Researcher: Which surface of the target, a universal stress protein from an uncultured delta proteobacterium, does this nanobody cover?

Modeller: A charged helix face and the neighbouring strand and loops, with hydrophobic side chains between. All structures and binding effects here are computational predictions, not experimental measurements.

Researcher: The target sequence is: MKPIKKIICPVDVYDFQPEAAEYALTLANALEAKILVVYVLEPVPPRYIEGYAFRIEAEEKKMLQNAETKMAEVMSHFCSICQDKGEVVVGYAADKILEIAKDRDGDIIVMASHCRSLVCRAVHGSVTNQVLANSNIPVLVVYPEEK

The starting nanobody is: QVQLQESGGGLVMTGGSLRLSCAVSGRTFDNYIIAWFRQAPGKEREFVSGMLWGVGRTYSADSVKDRFTISRDKTKNTVYLQMNSLKPEDTAVYYCAAINLLDLDNIPDPKQYAYWGQGTQVTVSS

This is the structural model for those sequences.
Amino acid sequence: MKPIKKIICPVDVYDFQPEAAEYALTLANALEAKILVVYVLEPVPPRYIEGYAFRIEAEEKKMLQNAETKMAEVMSHFCSICQDKGEVVVGYAADKILEIAKDRDGDIIVMASHCRSLVCRAVHGSVTNQVLANSNIPVLVVYPEEK
Amino acid sequence: QVQLQESGGGLVMTGGSLRLSCAVSGRTFDNYIIAWFRQAPGKEREFVSGMLWGVGRTYSADSVKDRFTISRDKTKNTVYLQMNSLKPEDTAVYYCAAINLLDLDNIPDPKQYAYWGQGTQVTVSS
Repeated sequence: MKPIKKIICPVDVYDFQPEAAEYALTLANALEAKILVVYVLEPVPPRYIEGYAFRIEAEEKKMLQNAETKMAEVMSHFCSICQDKGEVVVGYAADKILEIAKDRDGDIIVMASHCRSLVCRAVHGSVTNQVLANSNIPVLVVYPEEK
Repeated sequence: QVQLQESGGGLVMTGGSLRLSCAVSGRTFDNYIIAWFRQAPGKEREFVSGMLWGVGRTYSADSVKDRFTISRDKTKNTVYLQMNSLKPEDTAVYYCAAINLLDLDNIPDPKQYAYWGQGTQVTVSS
């Protein structure tokens, strides 16, 4: 049986759902595993940016800087003892989550979803569904309570 | 840290095509711009084409954007420059360069790039 030593925990730093991160921390403590908290920053859509290459470059730098600040806030509240710092990575969410899990030798993905129903998932929950459909490692989905 | 190795240069006739490769090694470069620059004899380095690795968005100089295409292979960590309809004025040493997006203010400015390959010669004959 392969031990679980590395937990990949995707988060949204602008709508942080602590329940998934708390489950990841619980698993890490029980299994003596490390957590990598990651936020995937998606770019501005290409067709909106035609003819404005410099402005788009500056906007993406600002978005990355702001996301790094938000990640630092999340990490300060969530896990002062995590060995890995949270990472902000530019990319397309589901593809990048799966790529990071492979490239960083992740053993399990722990992530939140607001979509409990098939109807909601058909309309809103595309990242979680894509990760579940394409992951080669276990995925633990945590469903936070609605407010 | 980041290492860059160009290949694929050579001699080609006017109107021909070449594909340059830039193998990137080292750490993860999702937040990096990987760019091609060129330097003709007696001229300054000029921007050709670049890519934000993590998303694959591309940037090209107006002089080449209809003839040159930049692309990547994520499994080989390689950036390509496909050069079509080559002209004698495209003769230059072509360099691959890289910089973290956070450290970059102006994509075409070679002075802002932290990592460089050794270059590969492209010669376009009449």

Numbering is sequential along each chain, not an antibody scheme. In the first trial, in what direction, if any, would leucine 52 to glycine with glycine 54 to alanine move binding?

Modeller: Sharply downward, by prediction. In the binder's CDR2, Leu52 grazes target Glu60 and Val90, and Gly54 grazes Val90, Gly91 and Lys96. The variant has no reliable pose. Losing leucine may loosen the loop, but neither substitution is isolated.

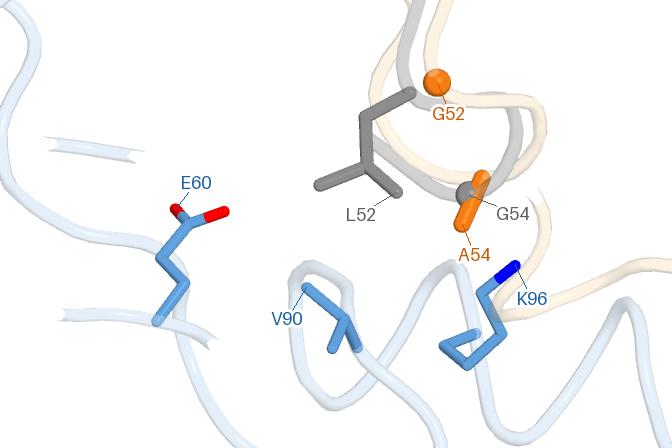
Leucine 52 to glycine and glycine 54 to alanine near target Glu60, Val90 and Lys96, with old side chains gray, new ones orange and target residues blue. Dashes in these pictures mark polar contacts in a single prediction; the text goes by what most predictions agree on, which may be fewer bonds.

Researcher: Say whether glycine 54 to alanine with leucine 101 to isoleucine hurts or helps.

Modeller: It hurts predicted binding. Ala54 packs against target Val90, and CDR3's Ile101 meets target Leu64 as leucine does, so the contacts don't explain the loss.

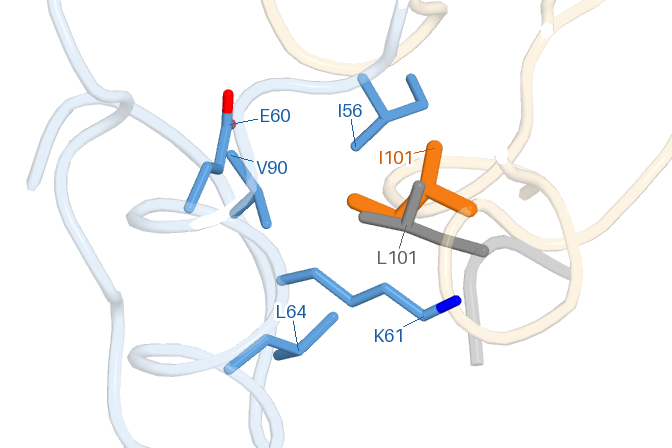
Leucine 101 to isoleucine near target Lys61, Leu64 and Val90.

Researcher: What happens to binding with asparagine 31 to threonine and leucine 104 to proline?

Modeller: It likely drops steeply. CDR1's Asn31 rests on target Leu64 and hydrogen-bonds to the strand backbone at Val88 and Val90, while Leu104's backbone bonds to target Lys61. No convincing complex remains. Threonine lacks the amide and proline restricts the backbone; either could matter.

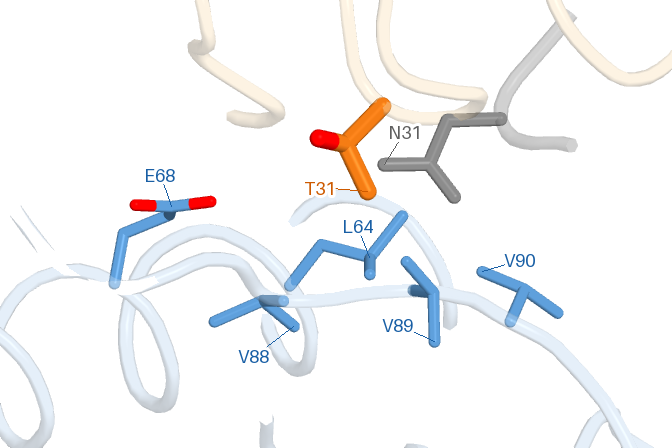
Asparagine 31 to threonine near target Leu64, Val88 and Val90.

Researcher: Which way would leucine 104 to threonine alone move binding?

Modeller: Downward, in the prediction, and its placement becomes uncertain. Threonine could make the same backbone bond to target Lys61, so perhaps leucine helps shape CDR3.

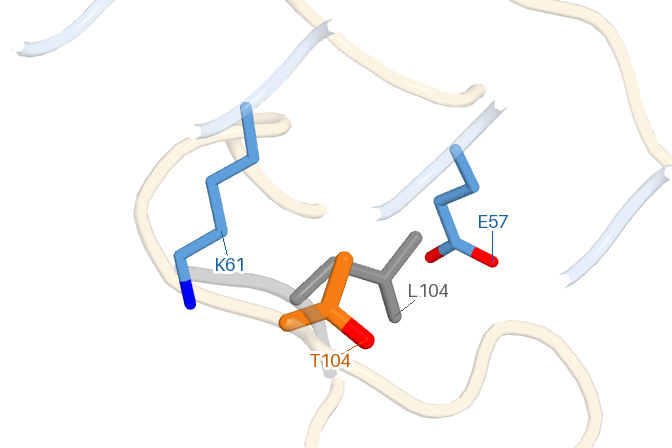
Leucine 104 to threonine near target Glu57 and Lys61.

Researcher: Does glycine 54 to serine with isoleucine 107 to valine hurt or help?

Modeller: It helps predicted binding, and becomes the running best. Where glycine only brushes the target, Ser54 hydrogen-bonds to Val90's backbone. CDR3's Val107 keeps isoleucine's packing on target Glu57, though binder Arg57 loses its bond to target Val44's backbone. A small hydroxyl plausibly suits the strand edge, but the credit belongs to the pair.

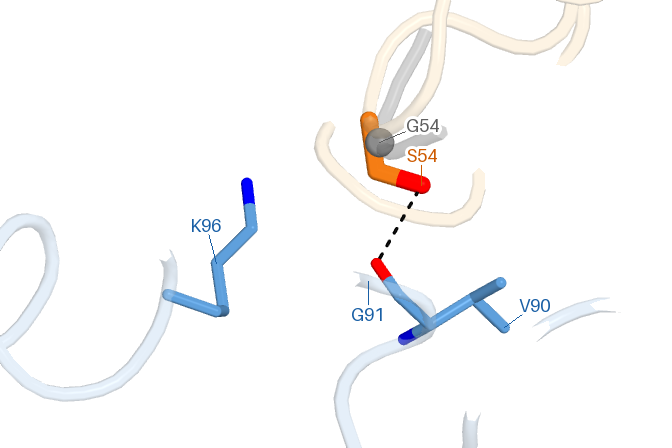
Glycine 54 to serine near target Val90, Gly91 and Lys96.

Researcher: What happens in the arginine 57 to serine variant?

Modeller: Binding likely falls a long way, with no dependable pose. CDR2's Arg57 forms a salt bridge with target Glu60. Serine is short and neutral, which suggests that reach and positive charge matter here.

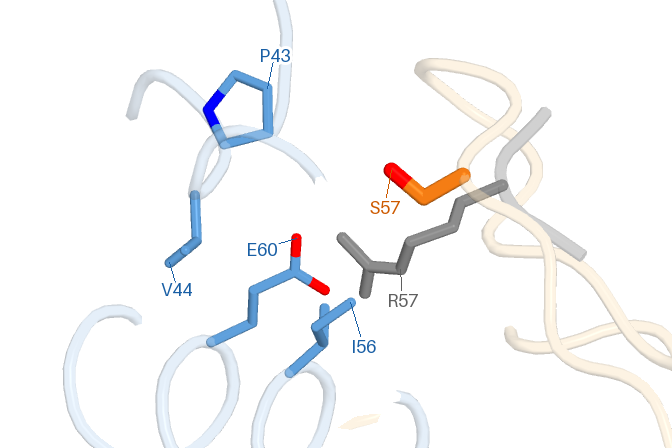
Arginine 57 to serine near target Val44 and Glu60.

Researcher: Where would leucine 104 to glutamate with valine 107 to arginine take binding?

Modeller: Far downward, as modelled. Leu104 now only skims target Lys61, and Val107 lies against target Glu57. The new charges look complementary, yet no credible pose emerges. The loop may need these nonpolar side chains.

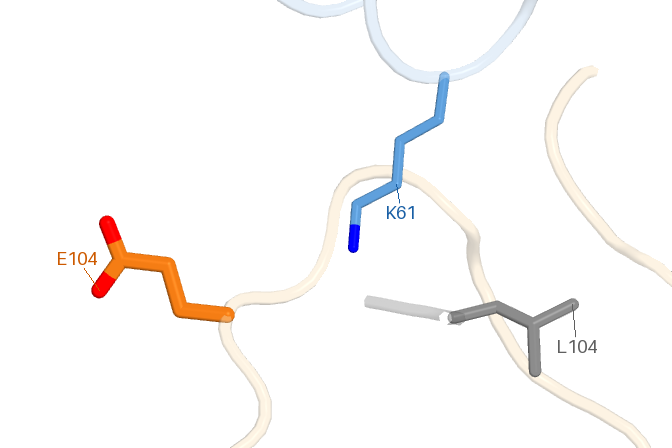
Leucine 104 to glutamate near target Lys61, overlaid on the earlier design's pose.

Researcher: Say whether asparagine 31 to serine with tyrosine 59 to serine hurts or helps.

Modeller: It hurts badly in the prediction, leaving the pose unresolved. Serine may be too short for Asn31's bonds to the target strand, and it lacks the ring that CDR2's Tyr59 lays on target Glu57.

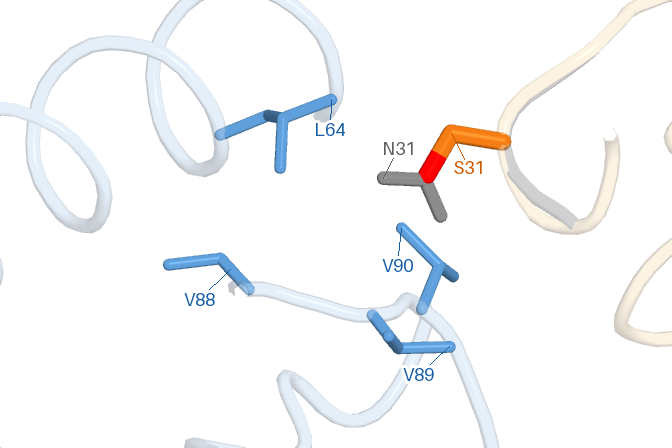
Asparagine 31 to serine near target Val88 and Val90, overlaid on the earlier design's pose.

Researcher: What happens with tyrosine 59 to histidine and leucine 101 to tryptophan?

Modeller: Binding likely plunges, and the nanobody finds no clear position. Histidine offers target Glu57 a smaller ring, while tryptophan may crowd the spot where Leu101 meets target Leu64.

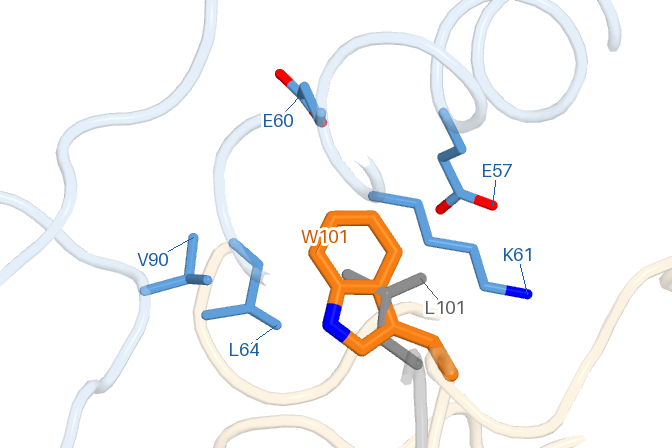
Leucine 101 to tryptophan near target Glu60, Lys61 and Leu64.

Researcher: In what direction would valine 55 to isoleucine move binding?

Modeller: Upward, by prediction, giving a new running best. CDR2's Val55 sits against target Pro43, Val90, Gly91 and Tyr92, and isoleucine keeps all but Gly91. Its extra carbon probably fills this hydrophobic patch better.

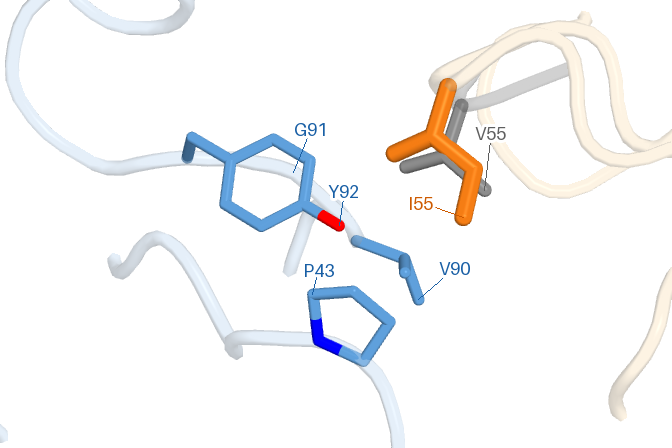
Valine 55 to isoleucine near target Pro43, Val90 and Tyr92.

Researcher: Does leucine 102 to glutamate with aspartate 105 to asparagine hurt or help?

Modeller: It hurts predicted binding greatly, and no trustworthy pose remains. In CDR3, Leu102 covers target Leu64 and Gln65, and Asp105 forms a salt bridge with target Lys61. Charge beside Leu64 may be costly, though the substitutions aren't separated.

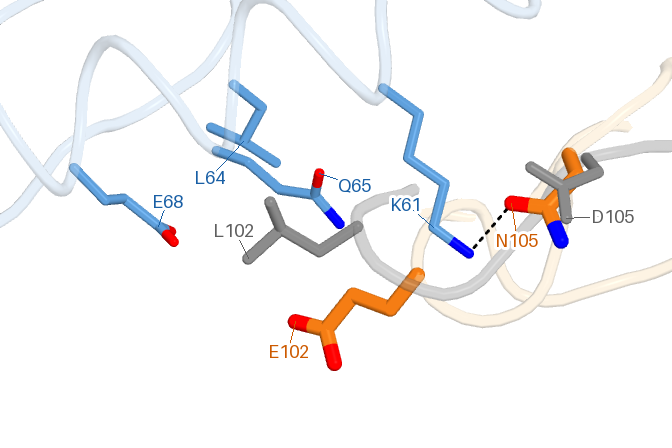
Leucine 102 to glutamate and aspartate 105 to asparagine near target Lys61, Leu64 and Gln65.

Researcher: What happens with isoleucine 55 to methionine and arginine 57 to tyrosine?

Modeller: Binding likely collapses, without a settled pose. Flexible methionine may fit Ile55's hydrophobic patch poorly, and tyrosine cannot replace the salt bridge to target Glu60, echoing serine there.

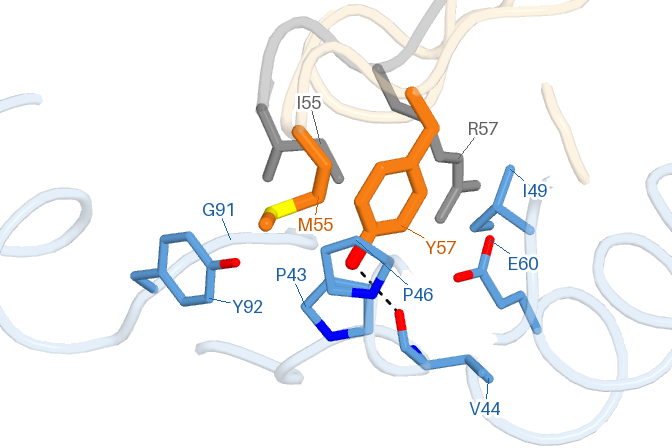
Isoleucine 55 to methionine and arginine 57 to tyrosine near target Pro43, Glu60 and Tyr92.

Researcher: Which way would leucine 101 to arginine with aspartate 105 to phenylalanine move binding?

Modeller: Steeply downward, as computed, with the placement in doubt. Arginine puts charge where leucine touches the target's nonpolar Leu64, and phenylalanine removes the bridge to target Lys61. This trial can't apportion the loss.

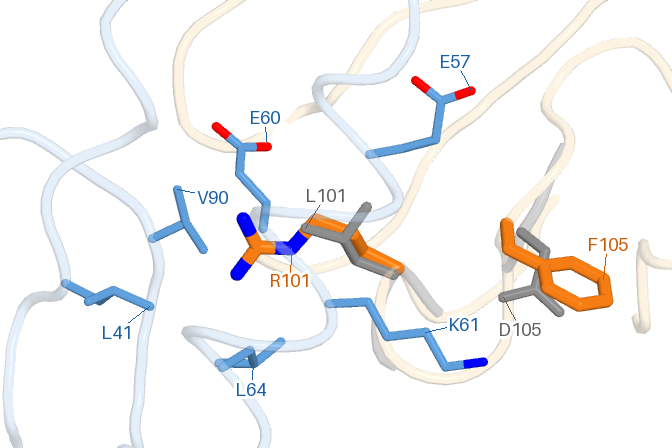
Leucine 101 to arginine and aspartate 105 to phenylalanine near target Lys61 and Leu64, overlaid on the earlier design's pose.

Researcher: Say whether aspartate 105 to lysine alone hurts or helps.

Modeller: Neither; predicted binding is about level, and the running best keeps aspartate. The salt bridge gives way to a glancing contact with target Lys61, while Leu104 regains its backbone bond there. The bridge seems dispensable, casting suspicion on the substitutions at 101 and 102 in those earlier pairs.

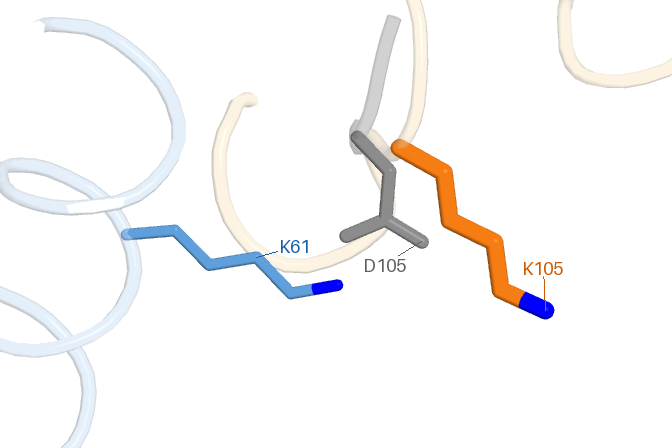
Aspartate 105 to lysine near target Lys61.

Researcher: What happens with asparagine 100 to serine and aspartate 105 to tyrosine?

Modeller: Binding likely goes up, and this becomes the running best. CDR3 position 100 has no lasting target contact before or after, and Tyr105 gives up the Lys61 bridge without finding another partner. The contacts don't account for the gain.

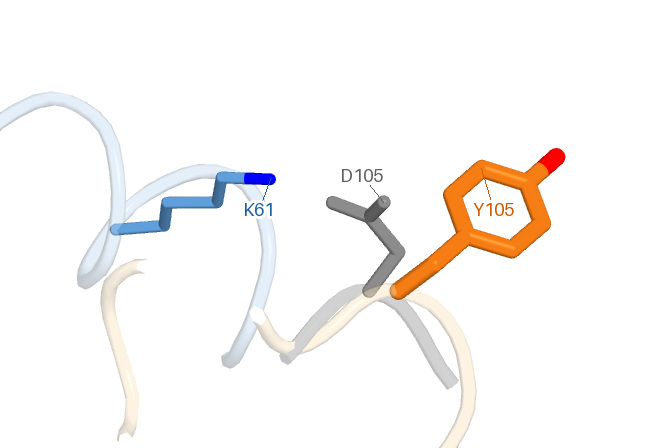
Aspartate 105 to tyrosine near target Lys61.

Researcher: Where would asparagine 31 to isoleucine take binding?

Modeller: Far downward, in the prediction, with no reliable pose. Isoleucine could pack on target Leu64, but its side chain cannot hydrogen-bond to the backbone of Val88 and Val90. As a lone substitution, it points to the importance of Asn31's amide.

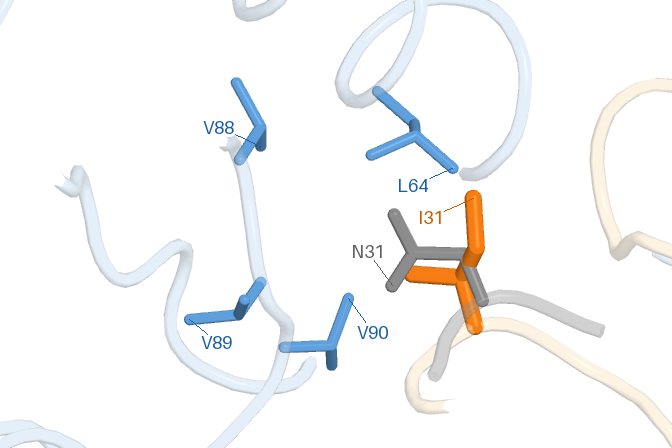
Asparagine 31 to isoleucine near target Leu64, Val88 and Val90.

Researcher: Does asparagine 31 to lysine with tyrosine 59 to arginine hurt or help?

Modeller: It hurts predicted binding severely, and no convincing complex forms. Lysine can donate hydrogen bonds but cannot accept them as Asn31 can. Tyr59 now both packs on and hydrogen-bonds to target Glu57; arginine's opposite charge doesn't rescue the pair.

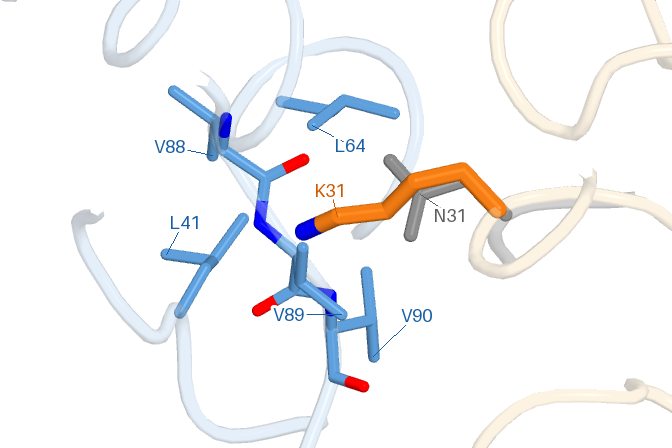
Asparagine 31 to lysine near target Val88 and Val90, overlaid on the earlier design's pose.

Researcher: Which design is best overall?

Modeller: The one carrying Ser54, Ile55, Ser100, Tyr105 and Val107. It is predicted to bind far better than the start, with a confidently modelled interface: QVQLQESGGGLVMTGGSLRLSCAVSGRTFDNYIIAWFRQAPGKEREFVSGMLWSIGRTYSADSVKDRFTISRDKTKNTVYLQMNSLKPEDTAVYYCAAISLLDLYNVPDPKQYAYWGQGTQVTVSS

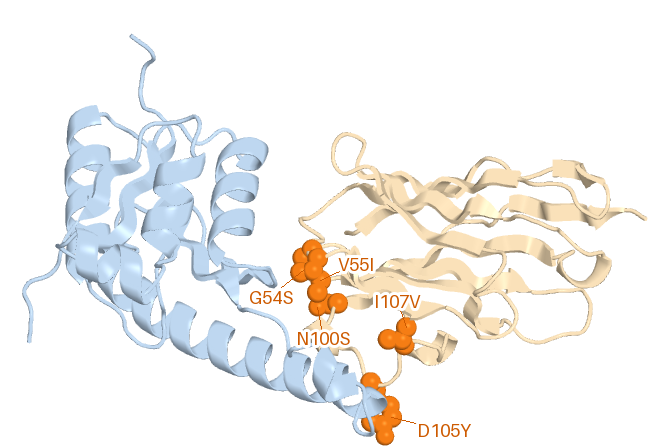
The final complex, with the target pale blue, the binder pale orange and side chains that differ from the start as orange spheres.

Researcher: What does this target want from a binder?

Modeller: The predictions favor hydrogen bonds to its strand backbone, from Asn31's amide and probably Ser54's hydroxyl. They favor hydrophobic packing alongside: Ile55 on target Pro43, Val90 and Tyr92, and Leu101 and Leu102 on target Leu64. Binder Arg57 supplies a long positive side chain for target Glu60, while Tyr59, Leu104 and Val107 cover target Glu57. Binder Asp30 and Lys74 pair with target Arg104 and Glu99 respectively, though no trial probes them. Position 105 needs no negative charge.

The predictions argue against replacing Asn31 or Arg57, or putting threonine at 104. More tentatively, since the evidence comes from paired substitutions, avoid losing Leu52 or Tyr59, or adding charge or bulk to CDR3's hydrophobic contacts.